# Editing a nanobody against an acidic surface of PhoU

A protein surface rich in carboxylates and small polar groups is well served by water, and a binder has to make up for the hydration it displaces. This site on the phosphate-specific transport system accessory protein PhoU, from a gammaproteobacterium, poses that problem: its helices and adjoining loops carry many aspartates, serines and asparagines, and few hydrophobic side chains.

Target sequence: MNTVTEQQHTLRRYDKELIKLKNQVEKMGEHVSSQIDLVVDQLDDSPQTMDFEEVFENDISINGMEVKASKTVIRLLAKQAPVGKDLRFIIAVSRIVSELERIGDEVVTIAHSFEEHARPSPCIDNAIEVSVTGLMSSAKNLLDRALLAAHNEDIETAANMMEKHLHKEGTYYQDAEKLVGCIKEHHESLDESFTAALQVNSLKRICDHICNICEHSVFLVSGEDIRHQDDEQD

The binder is a 117-residue nanobody, with the binding loops CDR1, CDR2 and CDR3 set on a supporting framework.

Starting sequence: QVQLQESGGGLVQPGGSLRLSCAASGFLSSSRSLRWYRQAPGEEREFVAFINNRTGKINYADSVKGRFTISRDNGKNTLYLQMNSLKPEDTAVYFCVARNDFMRDSWGQGTQVTVSS

Modelled complex:
């Protein structure tokens, strides 16, 4: 009698922990997306008088969310012996949480570069509307779409995003290279050029992390880790 | 891209007022930010006013602070610039600008404002 009731409580606890983990990764994604918006707003609203204090405070929250999600993952793995799709979900979420924290770190690095160095002049070209601020806004859009694809288990959208936008030959990387070219032609100093190179490098790393989120969402649905398929085909 | 059309410009005496309107082909609320710029003959375009659609933050150029007010009416899908205490140096073509989430600008055709005795 009590054994059946205790098994039902264990299954309810398991389901609650899975739902909790799902909510934790979604909340963390919203915070990372908002962190990008906070930087873009400062750059767009008041480019001469920037204040990134809220960005840095939000990063503390993101780091705390990673710790909380990691603890939930450990409890699920240690206490519930998940298998099949539940195991893939827990592993995929654990990987996505790490990618989100790394995106947060790169956003903070970009914010610091604007406080510590002369702000490079954005390149203005109506045919090529590329700037650090513009690439950050594009990164937010791509992050939101990647997280939505992961939520919906939409591997077709995730794969399309990797091929079209996030791969090294994709539109995001092409835009980043255009920005480097424009800065080389129009920089005022070596400090400005160095700052821009650091910013573009961080933007490329954000792209890599978004691409990894797409790869982890494919792993969740298909059970394949496509990050290494090119190496194995050789 | 949203298409923008300004209206409400005209001739006004110093100290007078005008309200500019900007109508859009798409929802102005879907833009990241909305702006007014102006250009006097022989001069470069000058920032006038800004509203961030995400945060509601508003900024003005120092030359117009306290005299101009930017606002948006989502029900009418219209951006406004209320211009009070107009001076001859406010004479310019005024442009409405919508900036999207990719930091790309859509510009209106402009409306002439002339402040003279």
């Amino acid at each position: 009698m009590n054994t059946v009731t205790e098994q039902q409580h264990t299954l309810r606890r398991y389901d609650k922990e899975l739902i909790k983990l799902k909510n934790q990764v979604e909340k963390m994604g919203e915070h990372v997306s908002s962190q990008i918006d906070l930087v873009v707003d400062q750059l767009d609203d008041s480019p001469q008088t920037m204040d990134f204090e809220e960005v840095f405070e939000n990063d503390i929250s993101i780091n705390g969310m990673e710790v909380k999600a990691s603890k939930t993952v450990i409890r699920l793995l240690a206490k519930q012996a998940p298998v099949g799709k539940d195991l893939r979900f827990i592993i995929a979420v654990s990987r996505i949480v790490s990618e989100l924290e790394r995106i947060g770190d790169e956003v903070v690095t970009i914010a610091h570069s604007f406080e510590e160095h002369a702000r490079p002049s954005p390149c203005i070209d109506n045919a090529i509307e590329v700037s650090v601020t513009g690439l950050m806004s594009s990164a937010k859009n791509l992050l939101d779409r990647a997280l939505l694809a992961a939520h919906n288990e939409d591997i077709e959208t995730a794969a399309n995003m990797m091929e079209k936008h996030l791969h090294k030959e994709g539109t995001y990387y092409q835009d980043a290279e255009k920005l480097v070219g424009c800065i080389k032609e129009h920089h005022e100093s070596l400090d400005e050029s160095f700052t821009a190179a650091l910013q573009v490098n961080s933007l490329k790393r954000i792209c890599d992390h978004i691409c990894n989120i797409c790869e982890h969402s494919v792993f969740l649905v298909s059970g394949e880790d496509i990050r290494h398929q090119d190496d194995e085909q050789d | 891209q949203v298409q923008l059309q300004e209206s409400g410009g005209g001739l006004v005496q110093p100290g007078g007022s005008l309200r500019l309107s900007c109508a859009a082909s798409g929802f102005l609320s879907s833009s990241r930010s909305l702006r007014w710029y102006r250009q006097a003959p022989g001069e470069e375009r000058e920032f006038v006013a800004f509203i961030n659609n995400r945060t509601g933050k508003i900024n003005y150029a120092d030359s117009v602070k306290g005299r101009f007010t930017i606002s948006r009416d989502n029900g009418k899908n219209t951006l406004y610039l209320q211009m009070n205490s107009l001076k001859p140096e406010d004479t310019a073509v005024y442009f409405c600008v919508a900036r999207n989430d990719f930091m790309r600008d859509s510009w209106g055709q402009g409306t002439q404002v002339t402040v003279s005795s």

All structures and binding effects described here are computed predictions, and none has been measured. Each variant is compared with the baseline, the best design up to that point. The first baseline is the starting sequence, which the model cannot place reliably on the target.

## 1. R99N

R99N, in CDR3, is predicted to impair binding. The edit exchanges a long, positively charged side chain for a short neutral amide. Neither design has a dependable position on the target, so contacts cannot explain the difference, and the starting sequence remains the baseline.

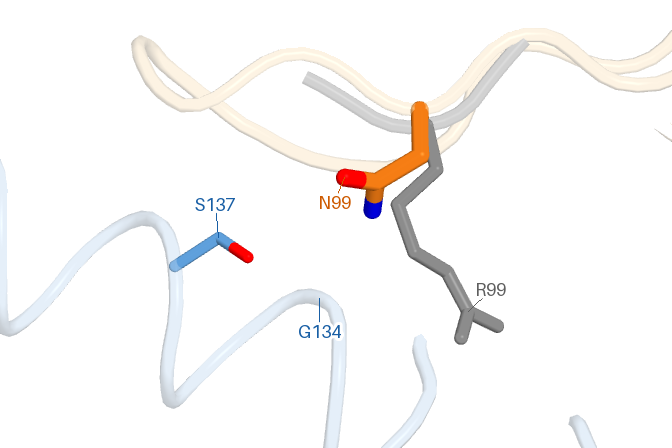
R99N near target Gly134 and Ser137, with the old binder laid onto the new pose; in all close-ups the old side chain is gray, the new one orange and target residues blue. Dashes in these pictures mark polar contacts in a single prediction; the text goes by what most predictions agree on, which may be fewer bonds.

## 2. R35G/N52S

The R35G/N52S variant ranks worse than the baseline and is set aside. It removes the charged side chain of Arg35 in CDR1 and shortens Asn52 in CDR2. Losing a cation could be costly against an acidic site, but the binding geometry is uncertain both before and after, and the two edits are not separated.

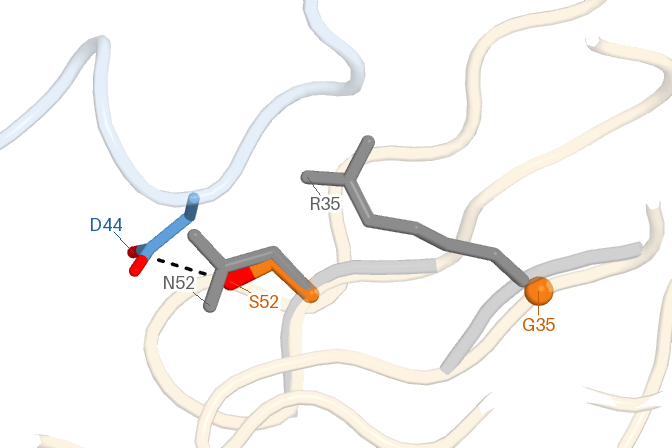
R35G/N52S with target Asp44, the old binder superimposed on the new pose.

## 3. R99K/D105Q

R99K/D105Q, a pair of CDR3 edits, is predicted to improve binding greatly. The nanobody now adopts a well-defined position, in which its Lys99 forms salt bridges with target Asp44 and Asp125. Binder Gln105 only grazes target Asp125 and Asn126.

Lysine keeps the charge of arginine in a smaller group, which may fit better between these carboxylates. Glutamine removes a negative charge that target Asp125 could have repelled. Either effect, or both, may underlie the gain, and both edits enter the baseline.

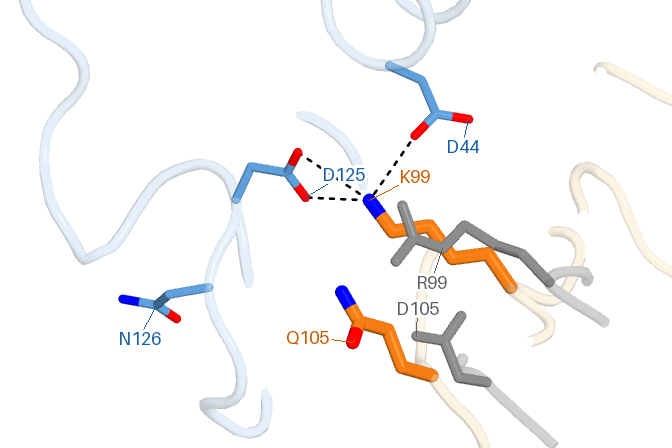
R99K/D105Q beside target Asp44, Asp125 and Asn126.

## 4. N100D/F102L

With N100D/F102L, also in CDR3, the nanobody is more likely to bind, by the model. Position 100 makes no persistent target contact as either residue. Binder Phe102 rests against target Ser138 and Asn141, whereas the smaller Leu102 lightly brushes these residues, along with Gly134 and Ser137 on the same helix.

Contacts also shift in CDR2. Binder Lys57 gains a salt bridge with target Asp45, while binder Asn52 loses its hydrogen bond to that residue and Asn59 loses one to its backbone. The gain could therefore be local or arise from a wider adjustment. Both edits are carried forward.

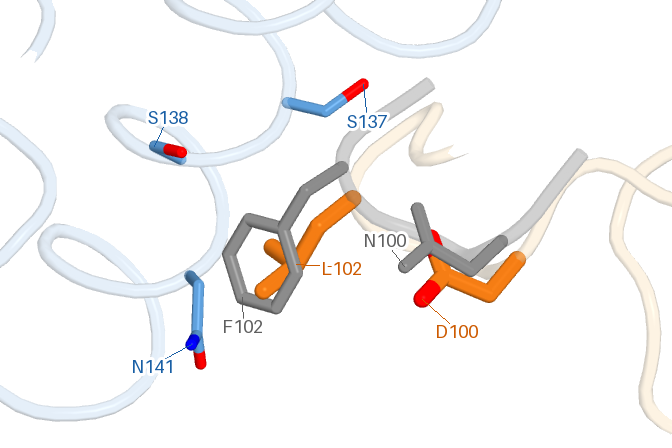
N100D/F102L with target Ser137, Ser138 and Asn141.

## 5. Q105R

Q105R is predicted to be deleterious. In the current baseline, Gln105 of CDR3 has no lasting contact with the target, and arginine makes only a glancing one with target Glu129. The contacts do not explain the loss, although the result suggests that extra positive charge is not automatically useful on an acidic target. Gln105 stays.

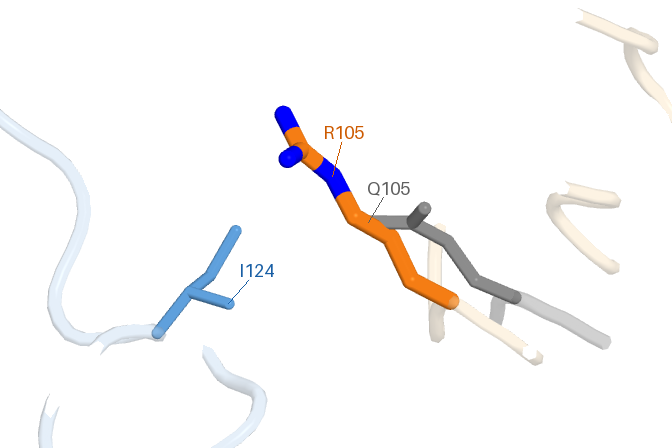
Q105R shown with target Ile124.

## 6. F50R/K57L

F50R/K57L, in CDR2, ranks far worse and is dropped. In the baseline, binder Phe50 lies against target Asp44 and Asp45, and binder Lys57 both touches Asp45 and pairs with its charge. The variant has no reliable placement. A long arginine may be hard to accommodate at position 50, and leucine cannot form the salt bridge, but the share of each edit is unknown.

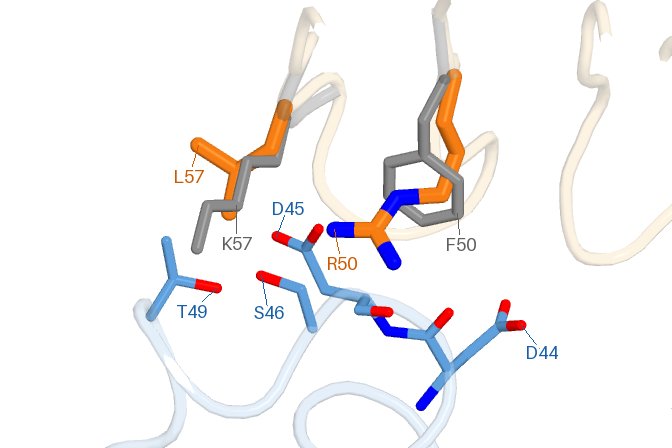
F50R/K57L laid onto the baseline pose, near target Asp44, Asp45, Ser46 and Thr49.

## 7. R54E/M103F

A large impairment of binding is predicted for R54E/M103F. Arg54 of CDR2 lies along target Asp37 and forms a salt bridge with target Asp41, while Met103 of CDR3 nestles against target Val40, Asp44, Thr133 and Gly134. After the edits, the model no longer settles on a complex.

Glutamate would put a negative charge beside target carboxylates, and a rigid phenyl ring may not fit where flexible methionine does. Either could account for the outcome, and neither is kept.

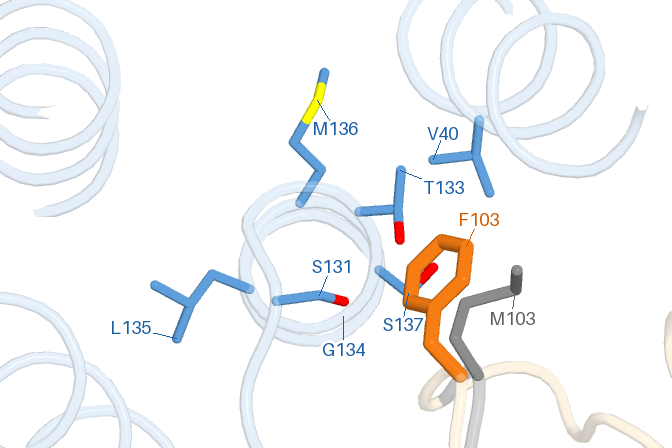
M103F laid onto the baseline pose, among target residues including Val40, Thr133, Gly134 and Ser137.

## 8. L102F

L102F, which restores the original residue at this CDR3 position, ranks worse. Leucine skims target Gly134, Ser137, Ser138 and Asn141, whereas phenylalanine presses against target Ser138, Asn141 and Thr171. Closer contact is thus no guarantee of a better design, perhaps because the ring covers polar groups without replacing their hydrogen bonds to water.

This reversal isolates one edit of variant 4: with binder Asp100 present, the model prefers leucine to phenylalanine. Leu102 is retained.

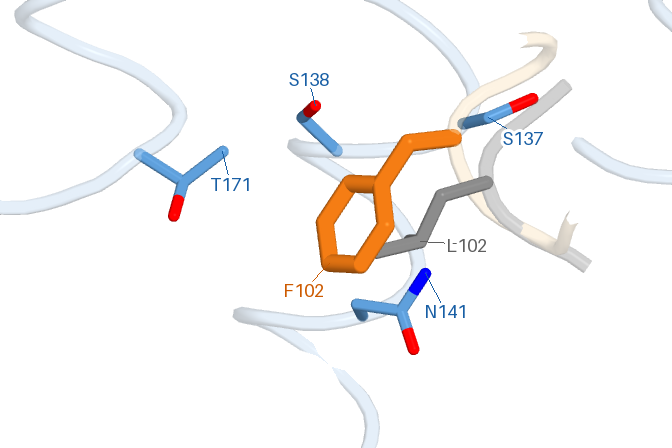
L102F against target Ser137, Ser138, Asn141 and Thr171.

## 9. S33D/R54Y

The S33D/R54Y variant is much less likely to bind, by the model, and its position on the target becomes uncertain. Ser33 of CDR1 hydrogen-bonds to target Asp44 in the baseline, so aspartate would replace a donor with a repelling charge. Tyrosine at binder position 54 cannot reproduce the salt bridge to target Asp41. Both changes plausibly contribute, and the baseline is unchanged.

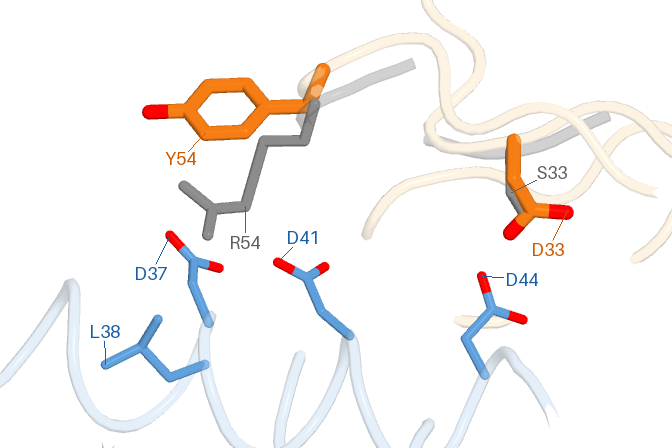
S33D/R54Y overlaid on the baseline pose, with target Asp37, Leu38, Asp41 and Asp44.

## 10. N59Q

N59Q, which lengthens a CDR2 amide side chain by one methylene, is predicted to impair binding. Both residues make only marginal contact with target Asp45 and Ser46, and binder Asn52 even regains its hydrogen bond to Asp45. These contacts leave the loss unexplained. Asn59 remains.

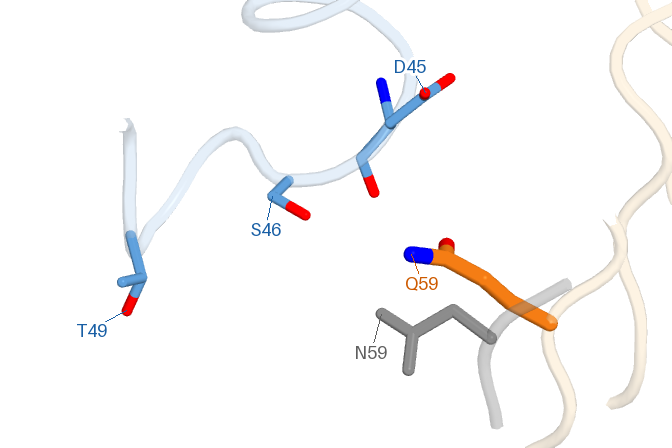
N59Q near target Asp45, Ser46 and Thr49.

## 11. R32K/F50M

R32K/F50M is predicted to be strongly deleterious and is not adopted. Arg32 of CDR1 forms salt bridges with target Asp37 and Asp41, hydrogen-bonds to the Asp37 backbone and leans on target Val40. Binder Phe50 covers target Asp44 and Asp45. Although one edit preserves charge and the other hydrophobicity, no dependable complex emerges, and this variant alone cannot show which is responsible.

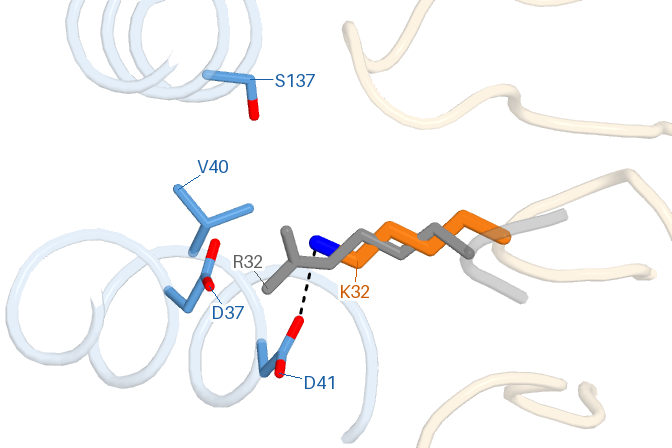
R32K with target Asp37, Val40, Asp41 and Ser137.

## 12. S33D/L102A

S33D/L102A ranks far below the baseline and cannot be placed with confidence. Aspartate again replaces the binder hydroxyl that bonds to target Asp44, while alanine trims a side chain in light contact with the target helix around Ser137. Repulsion at position 33 would fit both this result and variant 9, but S33D is accompanied by another edit in each case. Both edits are discarded.

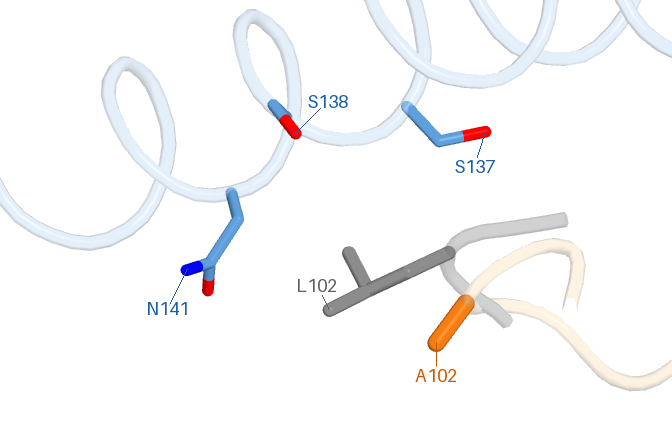
L102A beside target Ser137, Ser138 and Asn141.

## 13. S33R/D101L

The model predicts that S33R/D101L greatly impairs binding, so the baseline stands. Binder Ser33 bonds to target Asp44, and Asp101 of CDR3 just reaches target Ser137; the variant has no clear binding geometry. Arginine complements the target's charge but may be too large for the space serine occupies. Replacing Asp101 could also alter the shape of CDR3, so a size limit at position 33 remains an inference.

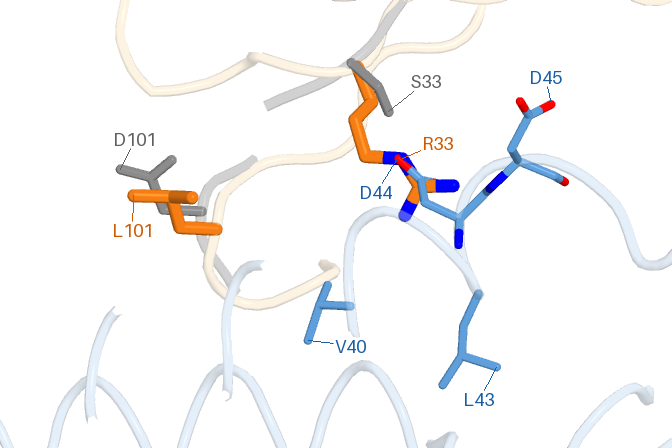
S33R/D101L laid onto the baseline pose, with target Val40, Leu43, Asp44 and Asp45.

## 14. R54Y/N59Q

R54Y/N59Q ranks far worse and is rejected. On the same baseline, N59Q alone causes a smaller decline and keeps a defined complex, which this pair loses. The additional damage therefore points to R54Y, probably because neutral tyrosine cannot stand in for a cation that lies against target Asp37 and pairs with Asp41.

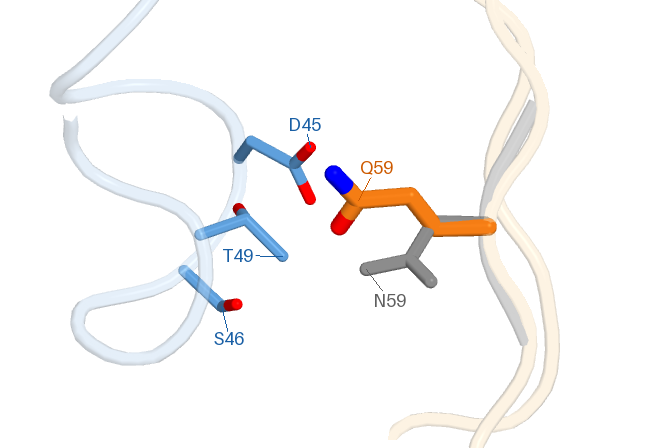
N59Q in the variant overlaid on the baseline pose, near target Asp45, Ser46 and Thr49.

## 15. R32K

R32K alone makes the nanobody far less likely to bind, by the model. Its placement becomes unreliable, so this edit is enough to account for variant 11. The flat guanidinium group of arginine donates hydrogen bonds in several directions, which suits the carboxylates of target Asp37 and Asp41 and the Asp37 backbone. The single ammonium group of lysine probably cannot span that arrangement despite its equal charge. Arg32 is kept.

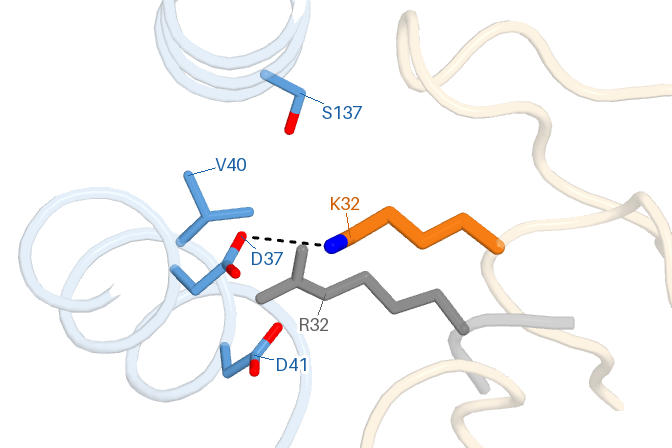
R32K among target Asp37, Val40, Asp41 and Ser137.

## 16. F50N

F50N, in CDR2, is predicted to be beneficial and joins the baseline. Where phenylalanine lies against target Asp44 and Asp45, asparagine scarcely meets them. Other binder residues engage: framework Phe47 settles on target Pro47, Asn52 hydrogen-bonds to target Asp45, and Asn59 rests against that same aspartate. The salt bridge from binder Lys57 to Asp45 is lost.

A smaller, polar residue may spare the carboxylates the cost of burial under a ring and let its neighbours approach. The earlier arginine and methionine at this position are both longer, though each comes with a second edit that clouds the comparison.

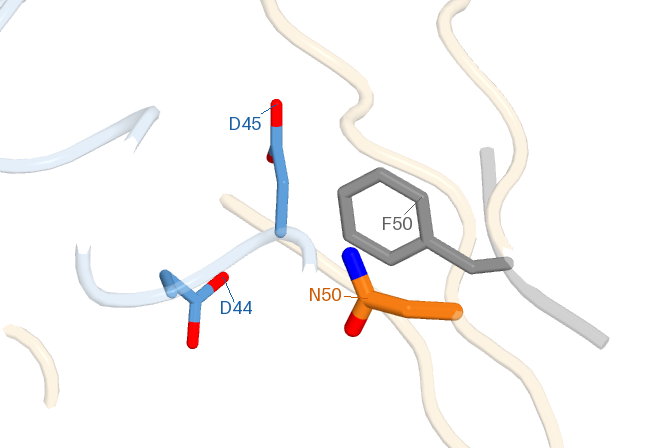
F50N beside target Asp44 and Asp45.

## 17. R35F/R54I

For R35F/R54I, the predicted effect is strongly deleterious. Arg35 of CDR1 forms salt bridges with target Asp44 and Asp125 and hydrogen-bonds to the Asp44 backbone, while binder Arg54 pairs with target Asp41. With hydrophobic residues at both positions, the model finds no convincing complex, plausibly because these carboxylates lose charged partners. The individual effects are unresolved, and neither edit is retained.

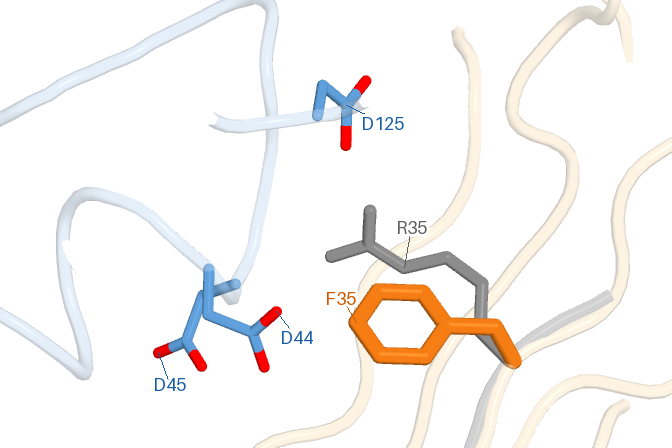
R35F laid onto the baseline pose, with target Asp44, Asp45 and Asp125.

## The resulting design

Variant 16 is the best design overall, carrying F50N/R99K/N100D/F102L/D105Q. It ranks far better than the starting nanobody, and its interface is predicted with confidence.

Final sequence: QVQLQESGGGLVQPGGSLRLSCAASGFLSSSRSLRWYRQAPGEEREFVANINNRTGKINYADSVKGRFTISRDNGKNTLYLQMNSLKPEDTAVYFCVAKDDLMRQSWGQGTQVTVSS

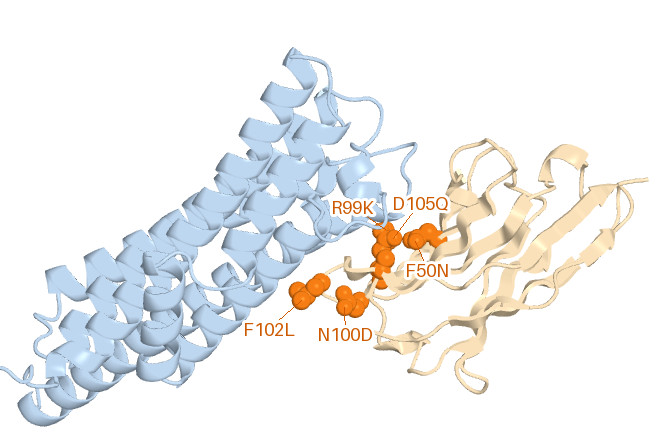
The whole final complex, with the target pale blue, the binder pale orange and side chains that differ from the start as orange spheres.

## What this site wants from a binder

The predictions favor precisely placed cations facing the target's aspartates. Binder Arg32 engages target Asp37 and Asp41, Arg54 pairs with Asp41, Arg35 links Asp44 and Asp125, and Lys99 pairs with Asp44. The case for arginine is direct at position 32 and well supported at 54, while the choices at 35 and 99 rest largely on paired edits.

Around these charges, the model favors neutral polar side chains. Binder Ser33 hydrogen-bonds to target Asp44, Asn52 to Asp41 and Asp45, framework Tyr37 to Asp125, and Gln105 to the Asn126 backbone. Asparagine is the preferred residue among those tried at binder positions 50 and 59. Nonpolar contact comes from binder Met103 near target Val40 and Gly134, Leu102 on target Ser137 and Ser138, and framework Phe47 and Trp107 on target Pro47 and Ala127, respectively.

The predictions argue against replacing the interface arginines, even with lysine at position 32, and against phenylalanine at 50 or 102. They also disfavor arginine at 105 and, less certainly, a charged residue at 33. On this surface, a side chain whose shape and hydrogen bonding match a particular aspartate is expected to help more than added charge or bulk.